The starting design was an antibody Fv directed at a eukaryotic ABM domain-containing protein. Its heavy-chain loops lay mainly along one helix of the target, while its light-chain loops reached a neighbouring helix and the adjacent strands.

Target sequence: MGTGVFVTVTVPADKVEEFLKVMEADVKGSRAEKGCQRFDLLDLGDNKFSFYEVYEDADAMAHHKTLPHYKGWADFKAANMDTVGASQTVVKFATAGPFP

Starting design: VH: QVQLVQSGGEVKKPGASVKVSCKASGYTFDKSFISWVRQAPGQGLEWMGWIHRLKGYTNYEQKFQGRVTMTTDTSTGTAYMELRSLTSDDTAVYYCARQELLRSLSGSYYGMGVWGQGTTVTVSS VL: DIQLTQSPDSLAVSLGERATINCKSSQSLYDAEYDANLLAWYQQKPGQPPKLLIYWASTRESGVPDRFSGSGSGTDFTLTISSLQAEDVAVYYCQQNYLVPLTFGGGTKVDIK

Structure prediction before any mutation:
């Protein structure tokens, strides 16, 4: 049974190219983690994006946050706290049925 | 009650290695990280790295990368920290500490709640 | 890496008076996934390992007396001892759990005036 987060952010137009580079690394790196069951970047339009993430347990989620691809995202958010950071919302969940 | 019991103090010469053990006692089979933290005489606390007790994930602070190896023996509940190529700057008390996890839907590691008693390593010529 | 700066380096406080220790982080420690500021406070007495007092900036660890409280958010945090006791003479450290490498503040020595 997995534990997950659904993260949504809005990115200023002049930062979207940098954001997508950071998130390409985060998606690829996250999908290579043994404990990561899902990591999808979703384009919602109007420079709004969501990350759909599922990990096998809380330890796998904590491990994800120790890795360079997560740090790349964390640093981007810190540099854009008043916009990207301020826009961030998170929904937490457990997987309810057959998963994947 | 979970306790962390460390191996005894050691005196080493420059260029040697030291391997400090940290054994968990009590029944709790904890799927958590063990951090290693050192403190030179009269100085503050310095995080060296951590290892996940079950999964073996490691992360080392950059200044120790290449000189430190952290391992576990899950059958005995023991964590190890080996520091190589010692210099006098490595003279310190070395602590192991368990990272605490709030087990909920979105669990969080929140601090080091259980500490070993410390192991004094003295490096002198 | 996240740098934590504590102030003051030391302070002397009369028994029963308030002690206030500040910790400033080089970046925000707020994690939206946990809705928490990932900062902890530790007490260390001479010859002993550190003891966890406060986590998530303001939550007291079990068994810690009510006179210890934590506050703050983002980059600015405070540990307060509302009525200093003799057994509170120690060095106090802040520590962030937001990003690896985990880092500590430089420490604040609290003495009785």
């Amino acid at each position: 049974m997995g534990t997950g987060v659904f993260v949504t952010v809005t990115v200023p137009a002049d930062k979207v190219e940098e954001f997508l580079k950071v998130m390409e690394a985060d998606v690829k790196g996250s999908r290579a983690e043994k404990g990561c069951q899902r990591f999808d970047l979703l384009d919602l339009g109007d420079n709004k994006f969501s990350f759909y993430e599922v990990y096998e347990d809380a330890d796998a989620m904590a491990h994800h946050k120790t890795l360079p691809h997560y740090k790349g995202w964390a640093d981007f958010k810190a540099a854009n706290m008043d916009t990207v950071g301020a826009s961030q919302t998170v929904v937490k969940f457990a997987t309810a049925g057959p998963f994947p | 009650q979970v306790q962390l019991v460390q191996s005894g103090g050691e005196v080493k010469k420059p260029g040697a290695s030291v391997k400090v053990s940290c054994k968990a006692s009590g029944y709790t089979f904890d799927k958590s990280f063990i951090s290693w933290v050192r403190q030179a005489p009269g100085q503050g606390l310095e995080w060296m790295g951590w290892i996940h007790r079950l999964k073996g994930y490691t992360n080392y602070e950059q200044k120790f990368q290449g000189r430190v190896t952290m391992t576990t023996d899950t059958s005995t509940g023991t964590a190890y920290m080996e520091l190589r190529s010692l210099t006098s700057d490595d003279t310190a008390v070395y602590y192991c500490a368990r990272q605490e996890l709030l087990r909920s839907l979105s669990g969080s590691y929140y601090g080091m709640g259980v500490w070993g008693q410390g192991t004094t390593v003295t490096v002198s010529s | 890496d996240i740098q934590l700066t504590q102030s003051p380096d030391s302070l002397a406080v009369s028994l029963g008076e308030r002690a206030t220790i500040n910790c400033k982080s080089s970046q925000s420690l707020y994690d939206a996934e946990y809705d928490a500021n990932l900062l902890a406070w530790y007490q260390q007495k001479p010859g002993q390992p550190p003891k966890l007092l406060i986590y998530w900036a303001s939550t007291r660890e079990s068994g810690v007396p009510d006179r210890f409280s934590g506050s703050g958010s983002g980059t600015d945090f405070t540990l307060t001892i509302s009525s200093l006791q003799a057994e509170d003479v120690a060095v106090y450290y802040c520590q962030q759990n937001y990003l690896v490498p985990l880092t500590f503040g430089g420490g604040t020595k609290v003495d009785i005036k």

Residues are numbered sequentially along each chain, not by an antibody scheme. All structures and binding effects here are computed estimates that experiments would have to confirm.

Heavy-chain Trp50, His52, Tyr57, Asn59 and Tyr109 met the target's helix between Asp59 and Thr66, and heavy-chain Leu105 lay across its strand at Lys92 to Ala94. Light-chain Asp31 and Glu33 paired with target Lys65, and light-chain Leu99 rested against target Tyr70 and Ala74. Each trial was compared with the template, the best design up to that point.

## Trial 1: Two conservative replacements

Heavy-chain Tyr57Phe with light-chain Val100Ile was predicted to impair binding. The CDR-H2 ring, minus its hydroxyl, still met target His63, and the larger CDR-L3 side chain still met target Thr66. These contacts did not explain the loss.

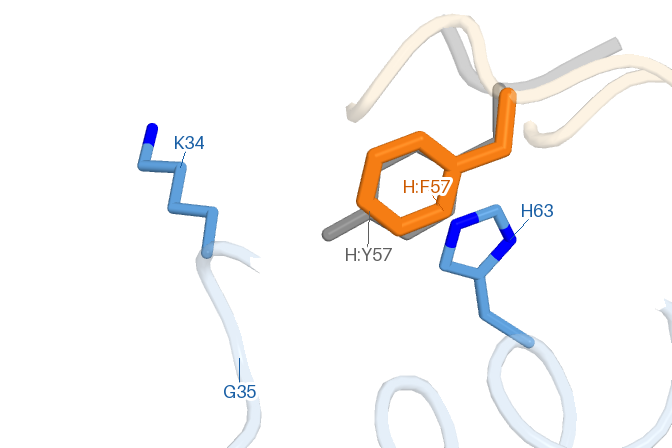
Heavy-chain Tyr57Phe near target Lys34, Gly35 and His63, with the old side chain gray, the new one orange and target residues blue. Each close-up shows one of several predicted models, with close polar atoms joined by dashes; the discussion ignores those that don't recur across predictions.

## Trial 2: Glycine at heavy-chain 57

Heavy-chain Tyr57Gly left predicted affinity about the same. Contact with target His63 disappeared, as did heavy-chain Lys55's salt bridges to target Glu56 and Asp57. Heavy-chain Lys31 now paired with that aspartate, and heavy-chain Phe33 reached target Thr66, perhaps compensating.

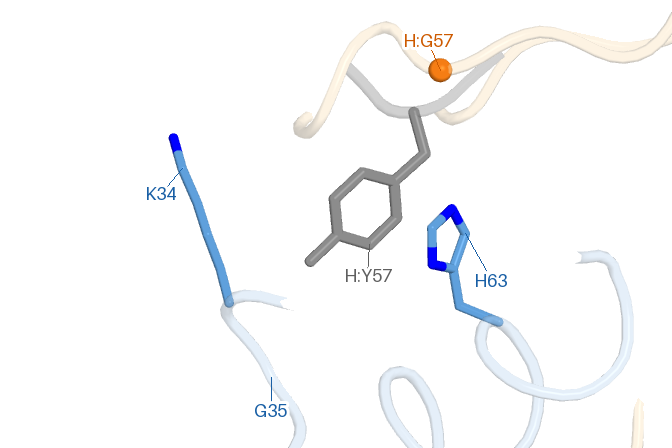
Heavy-chain Tyr57Gly near target Lys34, Gly35 and His63.

## Trial 3: Arginine in CDR-H3

With heavy-chain Tyr109Arg, predicted affinity hardly moved. Tyrosine had hydrogen-bonded to target Asp59 and covered Ala62, whereas arginine only grazed Ala62 and Lys65. Light-chain Glu33 gained contact with target Met61, and the hydrogen bond appeared dispensable.

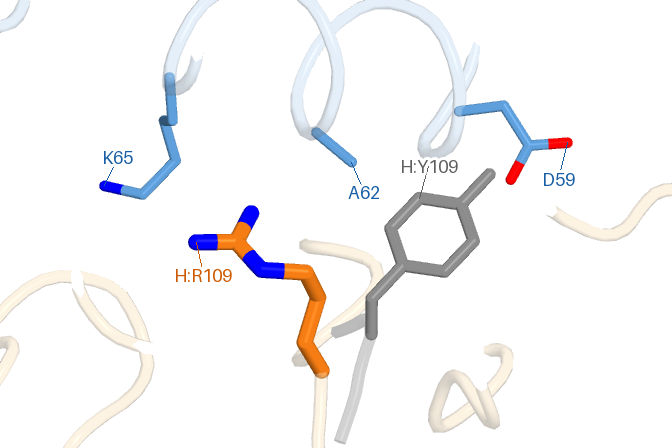
Heavy-chain Tyr109Arg beside target Asp59, Ala62 and Lys65.

## Trial 4: Glycine in CDR-H1

Heavy-chain Lys31Gly made no appreciable difference to predicted binding. Both residues only brushed target Asp59, suggesting that the lysine's charge had contributed little.

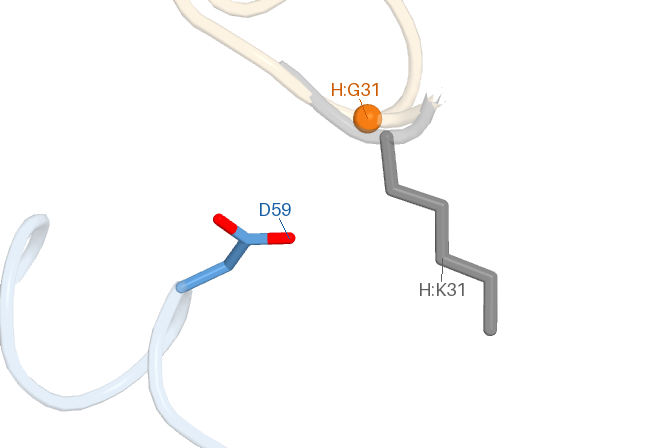
Heavy-chain Lys31Gly near target Asp59.

## Trial 5: Two tyrosines

Predicted affinity fell when heavy-chain Tyr57Leu accompanied light-chain Tyr34Phe. Leucine kept the contact with target His63, but heavy-chain Lys55 lost its salt bridges. In CDR-L1, tyrosine had skirted target Met61, Lys65 and Lys92, and phenylalanine stayed near only Lys65. Neither replacement could be blamed individually.

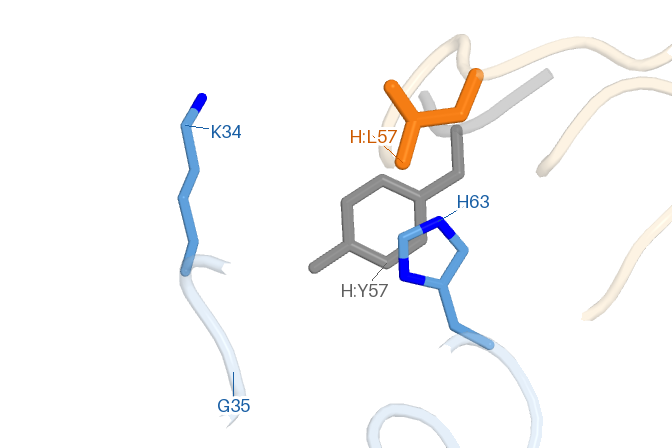
Heavy-chain Tyr57Leu near target Lys34, Gly35 and His63.

## Trial 6: Moving a positive charge

Heavy-chain Lys55Tyr together with Tyr109Arg gave lower predicted affinity, and the complex could not be modelled reliably. Since the arginine alone had been neutral, suspicion fell on the tyrosine, which could not form lysine's salt bridges to target Glu56 and Asp57. Those bridges had been lost harmlessly in trial 2, although another lysine had stepped in there.

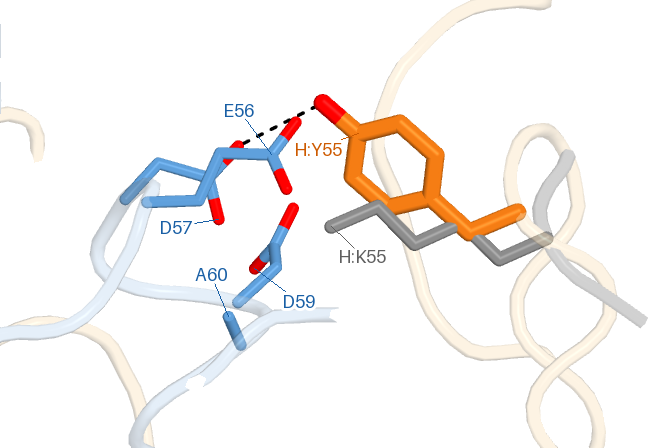
Heavy-chain Lys55Tyr near target Glu56, Asp57, Asp59 and Ala60.

## Trial 7: Glutamine in CDR-L3

Light-chain Leu99Gln was predicted to impair binding severely. Leucine had sat against target Tyr70 and Ala74, a largely nonpolar patch that probably suited an amide poorly. The variant's placement was too uncertain to reveal new contacts.

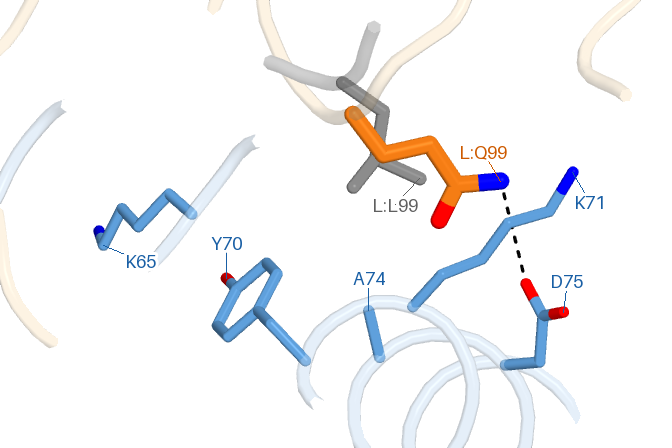
Light-chain Leu99Gln among target Lys65, Tyr70, Lys71, Ala74 and Asp75.

## Trial 8: Tyrosine in CDR-L1

Predicted affinity dropped sharply with light-chain Asp31Tyr. The aspartate had formed a salt bridge with target Lys65, and no dependable arrangement emerged with tyrosine. Lost charge, added bulk or both may have been responsible.

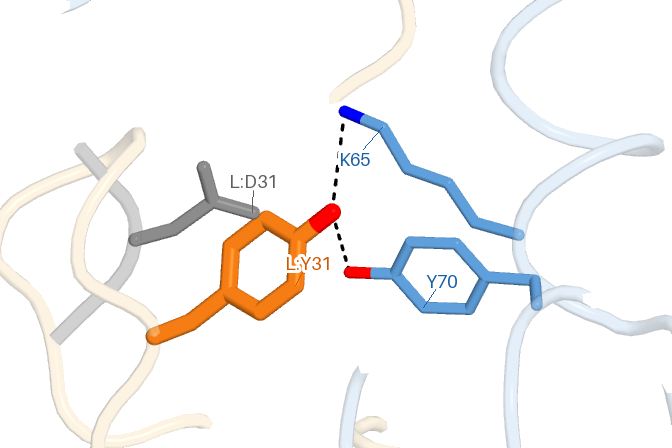
Light-chain Asp31Tyr near target Lys65 and Tyr70.

## Trial 9: Beside the target's strands

Heavy-chain Ser106Arg plus light-chain Ala32Gly lowered predicted affinity. Serine had nestled against target Lys92, which the like-charged arginine scarcely reached. Glycine gave up alanine's contact with target Gln88 and only skimmed Val90. Heavy-chain Leu105 also lost its backbone hydrogen bond to target Thr3 and its hold on Phe93 and Ala94, suggesting that the pair loosened this edge.

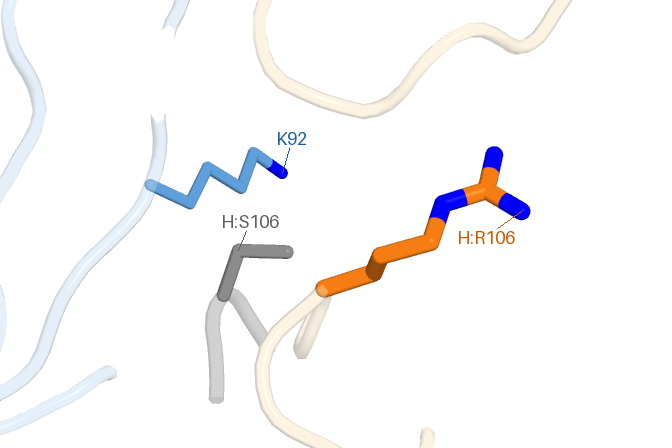
Heavy-chain Ser106Arg beside target Lys92.

## Trial 10: Valine in CDR-H2

For heavy-chain His52Val, predicted affinity was much lower. Histidine had lain against target Asp59, and the variant could not be placed with confidence. A short, nonpolar valine was plausibly a poor neighbour for that carboxylate.

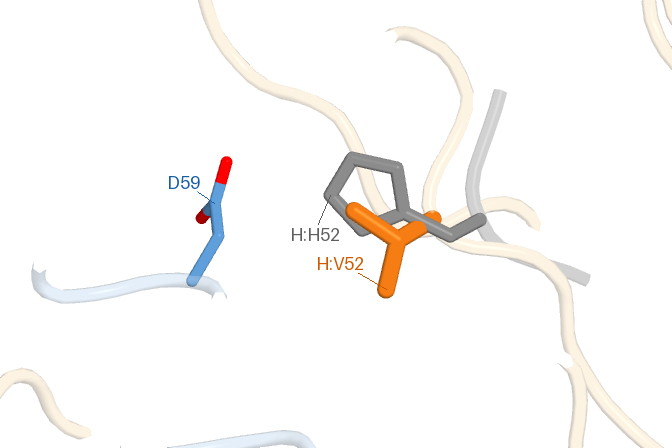
Heavy-chain His52Val beside target Asp59.

## Trial 11: Phenylalanine at light-chain 99

Light-chain Leu99Phe caused a steep fall in predicted affinity and left the binding geometry unresolved. Hydrophobicity alone was apparently insufficient: the patch at target Tyr70 and Ala74 seemed to require leucine's size and shape too.

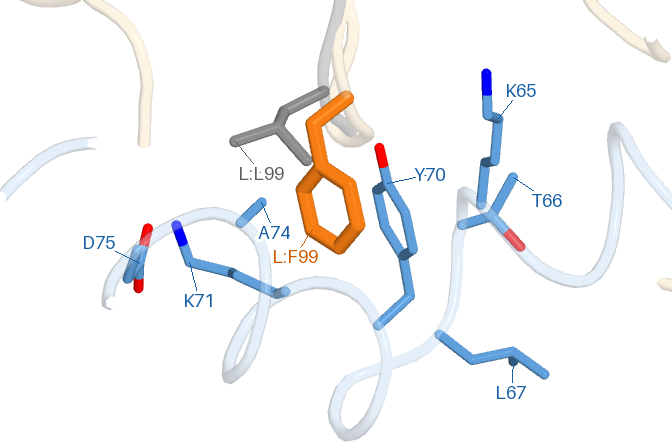
Light-chain Leu99Phe among target Lys65, Thr66, Leu67, Tyr70, Lys71, Ala74 and Asp75.

## Trial 12: Aspartate at light-chain 99

Light-chain Leu99Asp was predicted to impair binding greatly, again without a trustworthy model of the complex. Aspartate branches like leucine but is charged, and burying it against target Tyr70 and Ala74 would probably be costly.

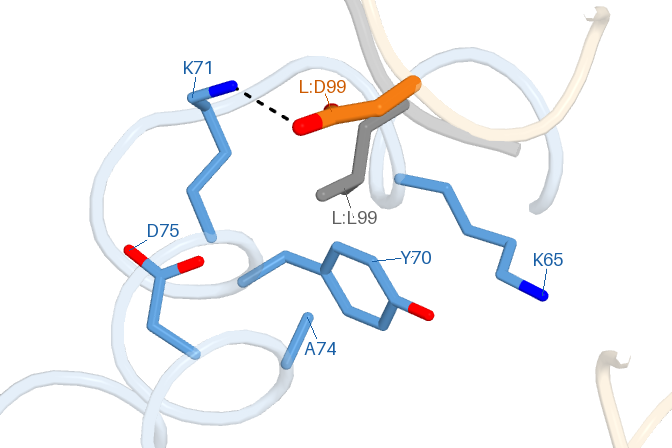
Light-chain Leu99Asp among target Lys65, Tyr70, Lys71, Ala74 and Asp75.

## Trial 13: Tryptophan in CDR-H3

Predicted affinity stayed level after heavy-chain Tyr109Trp. The larger ring covered target Ala62 but dropped the hydrogen bond to Asp59. Heavy-chain Leu101 and Arg103 gained contacts on the target's helix while Leu105 and Ser106 lost some on its strand, apparently an even trade.

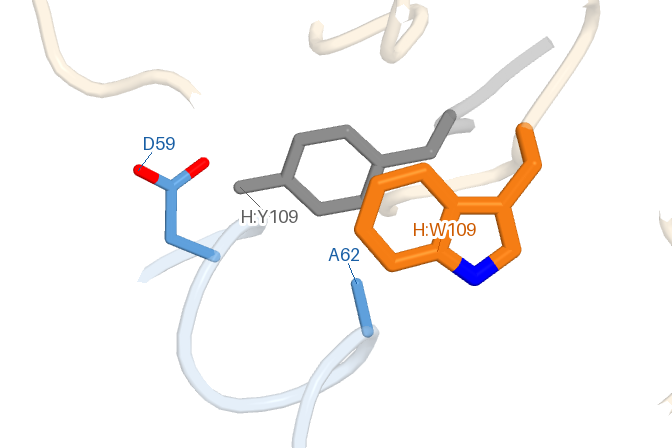
Heavy-chain Tyr109Trp beside target Asp59 and Ala62.

## Trial 14: Two peripheral positions

Predicted affinity rose markedly with heavy-chain Leu54Gly and light-chain Ser28Asn, and this design became the template. Neither CDR-H2 residue held a steady target contact, whereas the CDR-L1 asparagine settled against target Met81, which serine had only brushed. Heavy-chain Tyr57 also reached target Ala60, and light-chain Glu33 no longer sat close to the like-charged target Glu53. Better overall seating may explain the gain, but the replacements were not tested separately.

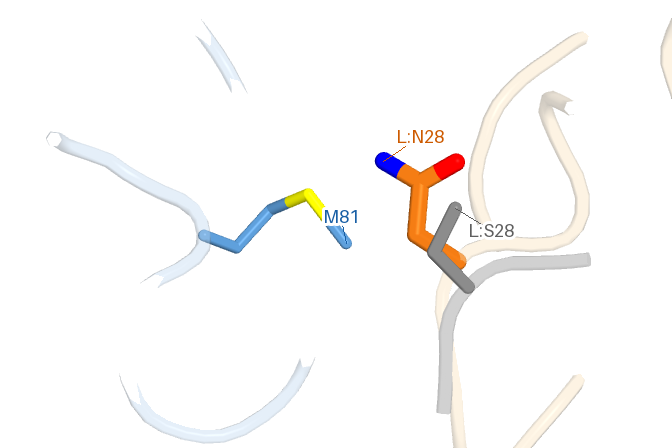
Light-chain Ser28Asn beside target Met81.

## Trial 15: Two light-chain loops

Light-chain Asp31Gln with Leu99Asp gave far lower predicted affinity than the new template, and no reliable placement. Asp31 had by now been only marginally in touch with target Lys65, while Leu99 still met target Tyr70 and Ala74. Leu99Asp could have accounted for the loss, as in trial 12, leaving the glutamine's effect unknown.

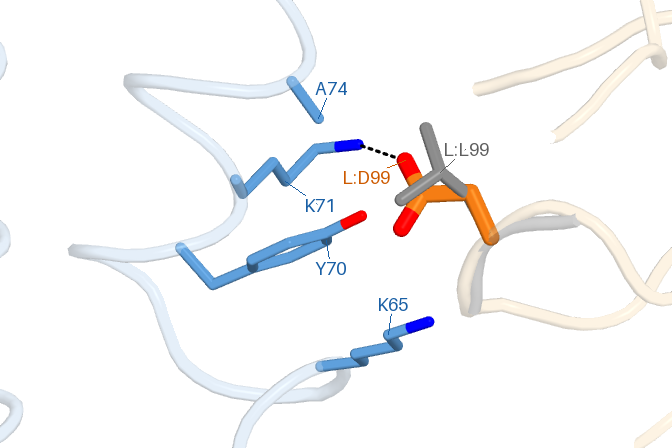
Light-chain Leu99Asp among target Lys65, Tyr70, Lys71 and Ala74.

## Trial 16: An isomer in CDR-H3

Heavy-chain Leu101Ile was predicted to improve binding and was carried forward. Leucine had grazed target Ala58, and isoleucine grazed both Ala58 and Asp59, while heavy-chain Ser106 lost contact with target Met61 and Lys92. The contacts offered no clear explanation, though branching nearer the backbone may have influenced the loop's shape.

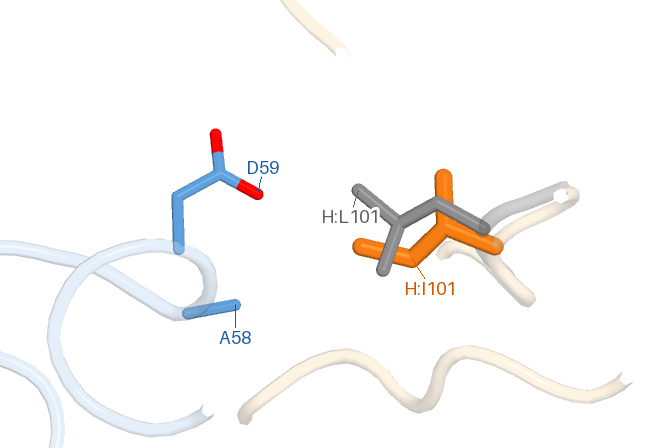
Heavy-chain Leu101Ile near target Ala58 and Asp59.

## Trial 17: Tyrosine at heavy-chain 59

Predicted affinity was higher with heavy-chain Asn59Tyr, which joined the template. Asparagine had touched target Thr66 and hydrogen-bonded to its backbone; tyrosine lost the bond but kept the contact, perhaps benefiting from its broader surface. Light-chain Asn28 gained closer contact with target Met81, light-chain Glu33 formed a backbone hydrogen bond to target Lys92, and light-chain Asp31 lost a salt bridge with target Lys65.

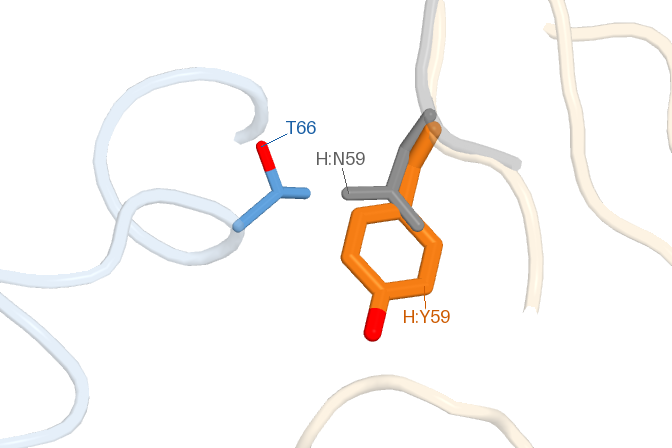
Heavy-chain Asn59Tyr beside target Thr66.

## What the target wants

The best design combined heavy-chain Leu54Gly, Asn59Tyr and Leu101Ile with light-chain Ser28Asn. Its interface was modelled confidently, and its predicted affinity was far above that of the start.

Final design: VH: QVQLVQSGGEVKKPGASVKVSCKASGYTFDKSFISWVRQAPGQGLEWMGWIHRGKGYTYYEQKFQGRVTMTTDTSTGTAYMELRSLTSDDTAVYYCARQEILRSLSGSYYGMGVWGQGTTVTVSS VL: DIQLTQSPDSLAVSLGERATINCKSSQNLYDAEYDANLLAWYQQKPGQPPKLLIYWASTRESGVPDRFSGSGSGTDFTLTISSLQAEDVAVYYCQQNYLVPLTFGGGTKVDIK

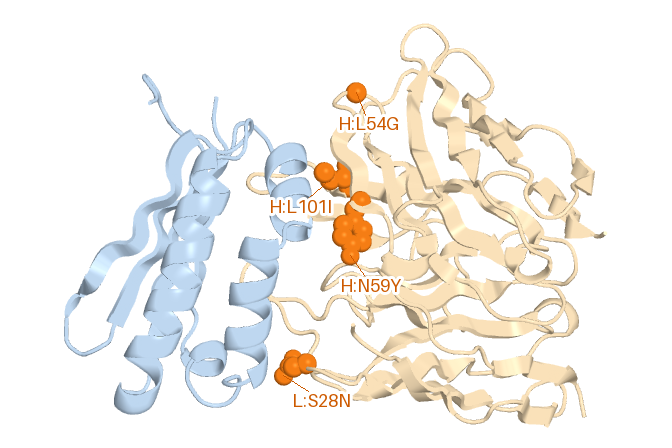
The final complex, with the target pale blue, the binder pale orange and side chains that differ from the start as orange spheres.

The predictions favored leucine at light-chain 99 against target Tyr70 and Ala74, and histidine at heavy-chain 52 beside target Asp59. They also favored aspartate over tyrosine at light-chain 31, although its salt bridge did not persist. Heavy-chain 59 suited an aromatic ring over target Thr66, heavy-chain 101 preferred isoleucine, and glycine at heavy-chain 54 was favored jointly with asparagine at light-chain 28. Heavy-chain 31, 57 and 109 tolerated the single replacements tried.

In the final model, heavy-chain Lys55 and Arg103 answered the target's acidic Glu56, Asp57 and Asp59, light-chain Glu33 paired with target Lys65, and heavy-chain Leu105 covered the strand. The predictions favored keeping this complementarity and, most clearly, avoiding polar, charged or aromatic side chains at light-chain 99, valine at heavy-chain 52 and tyrosine at light-chain 31.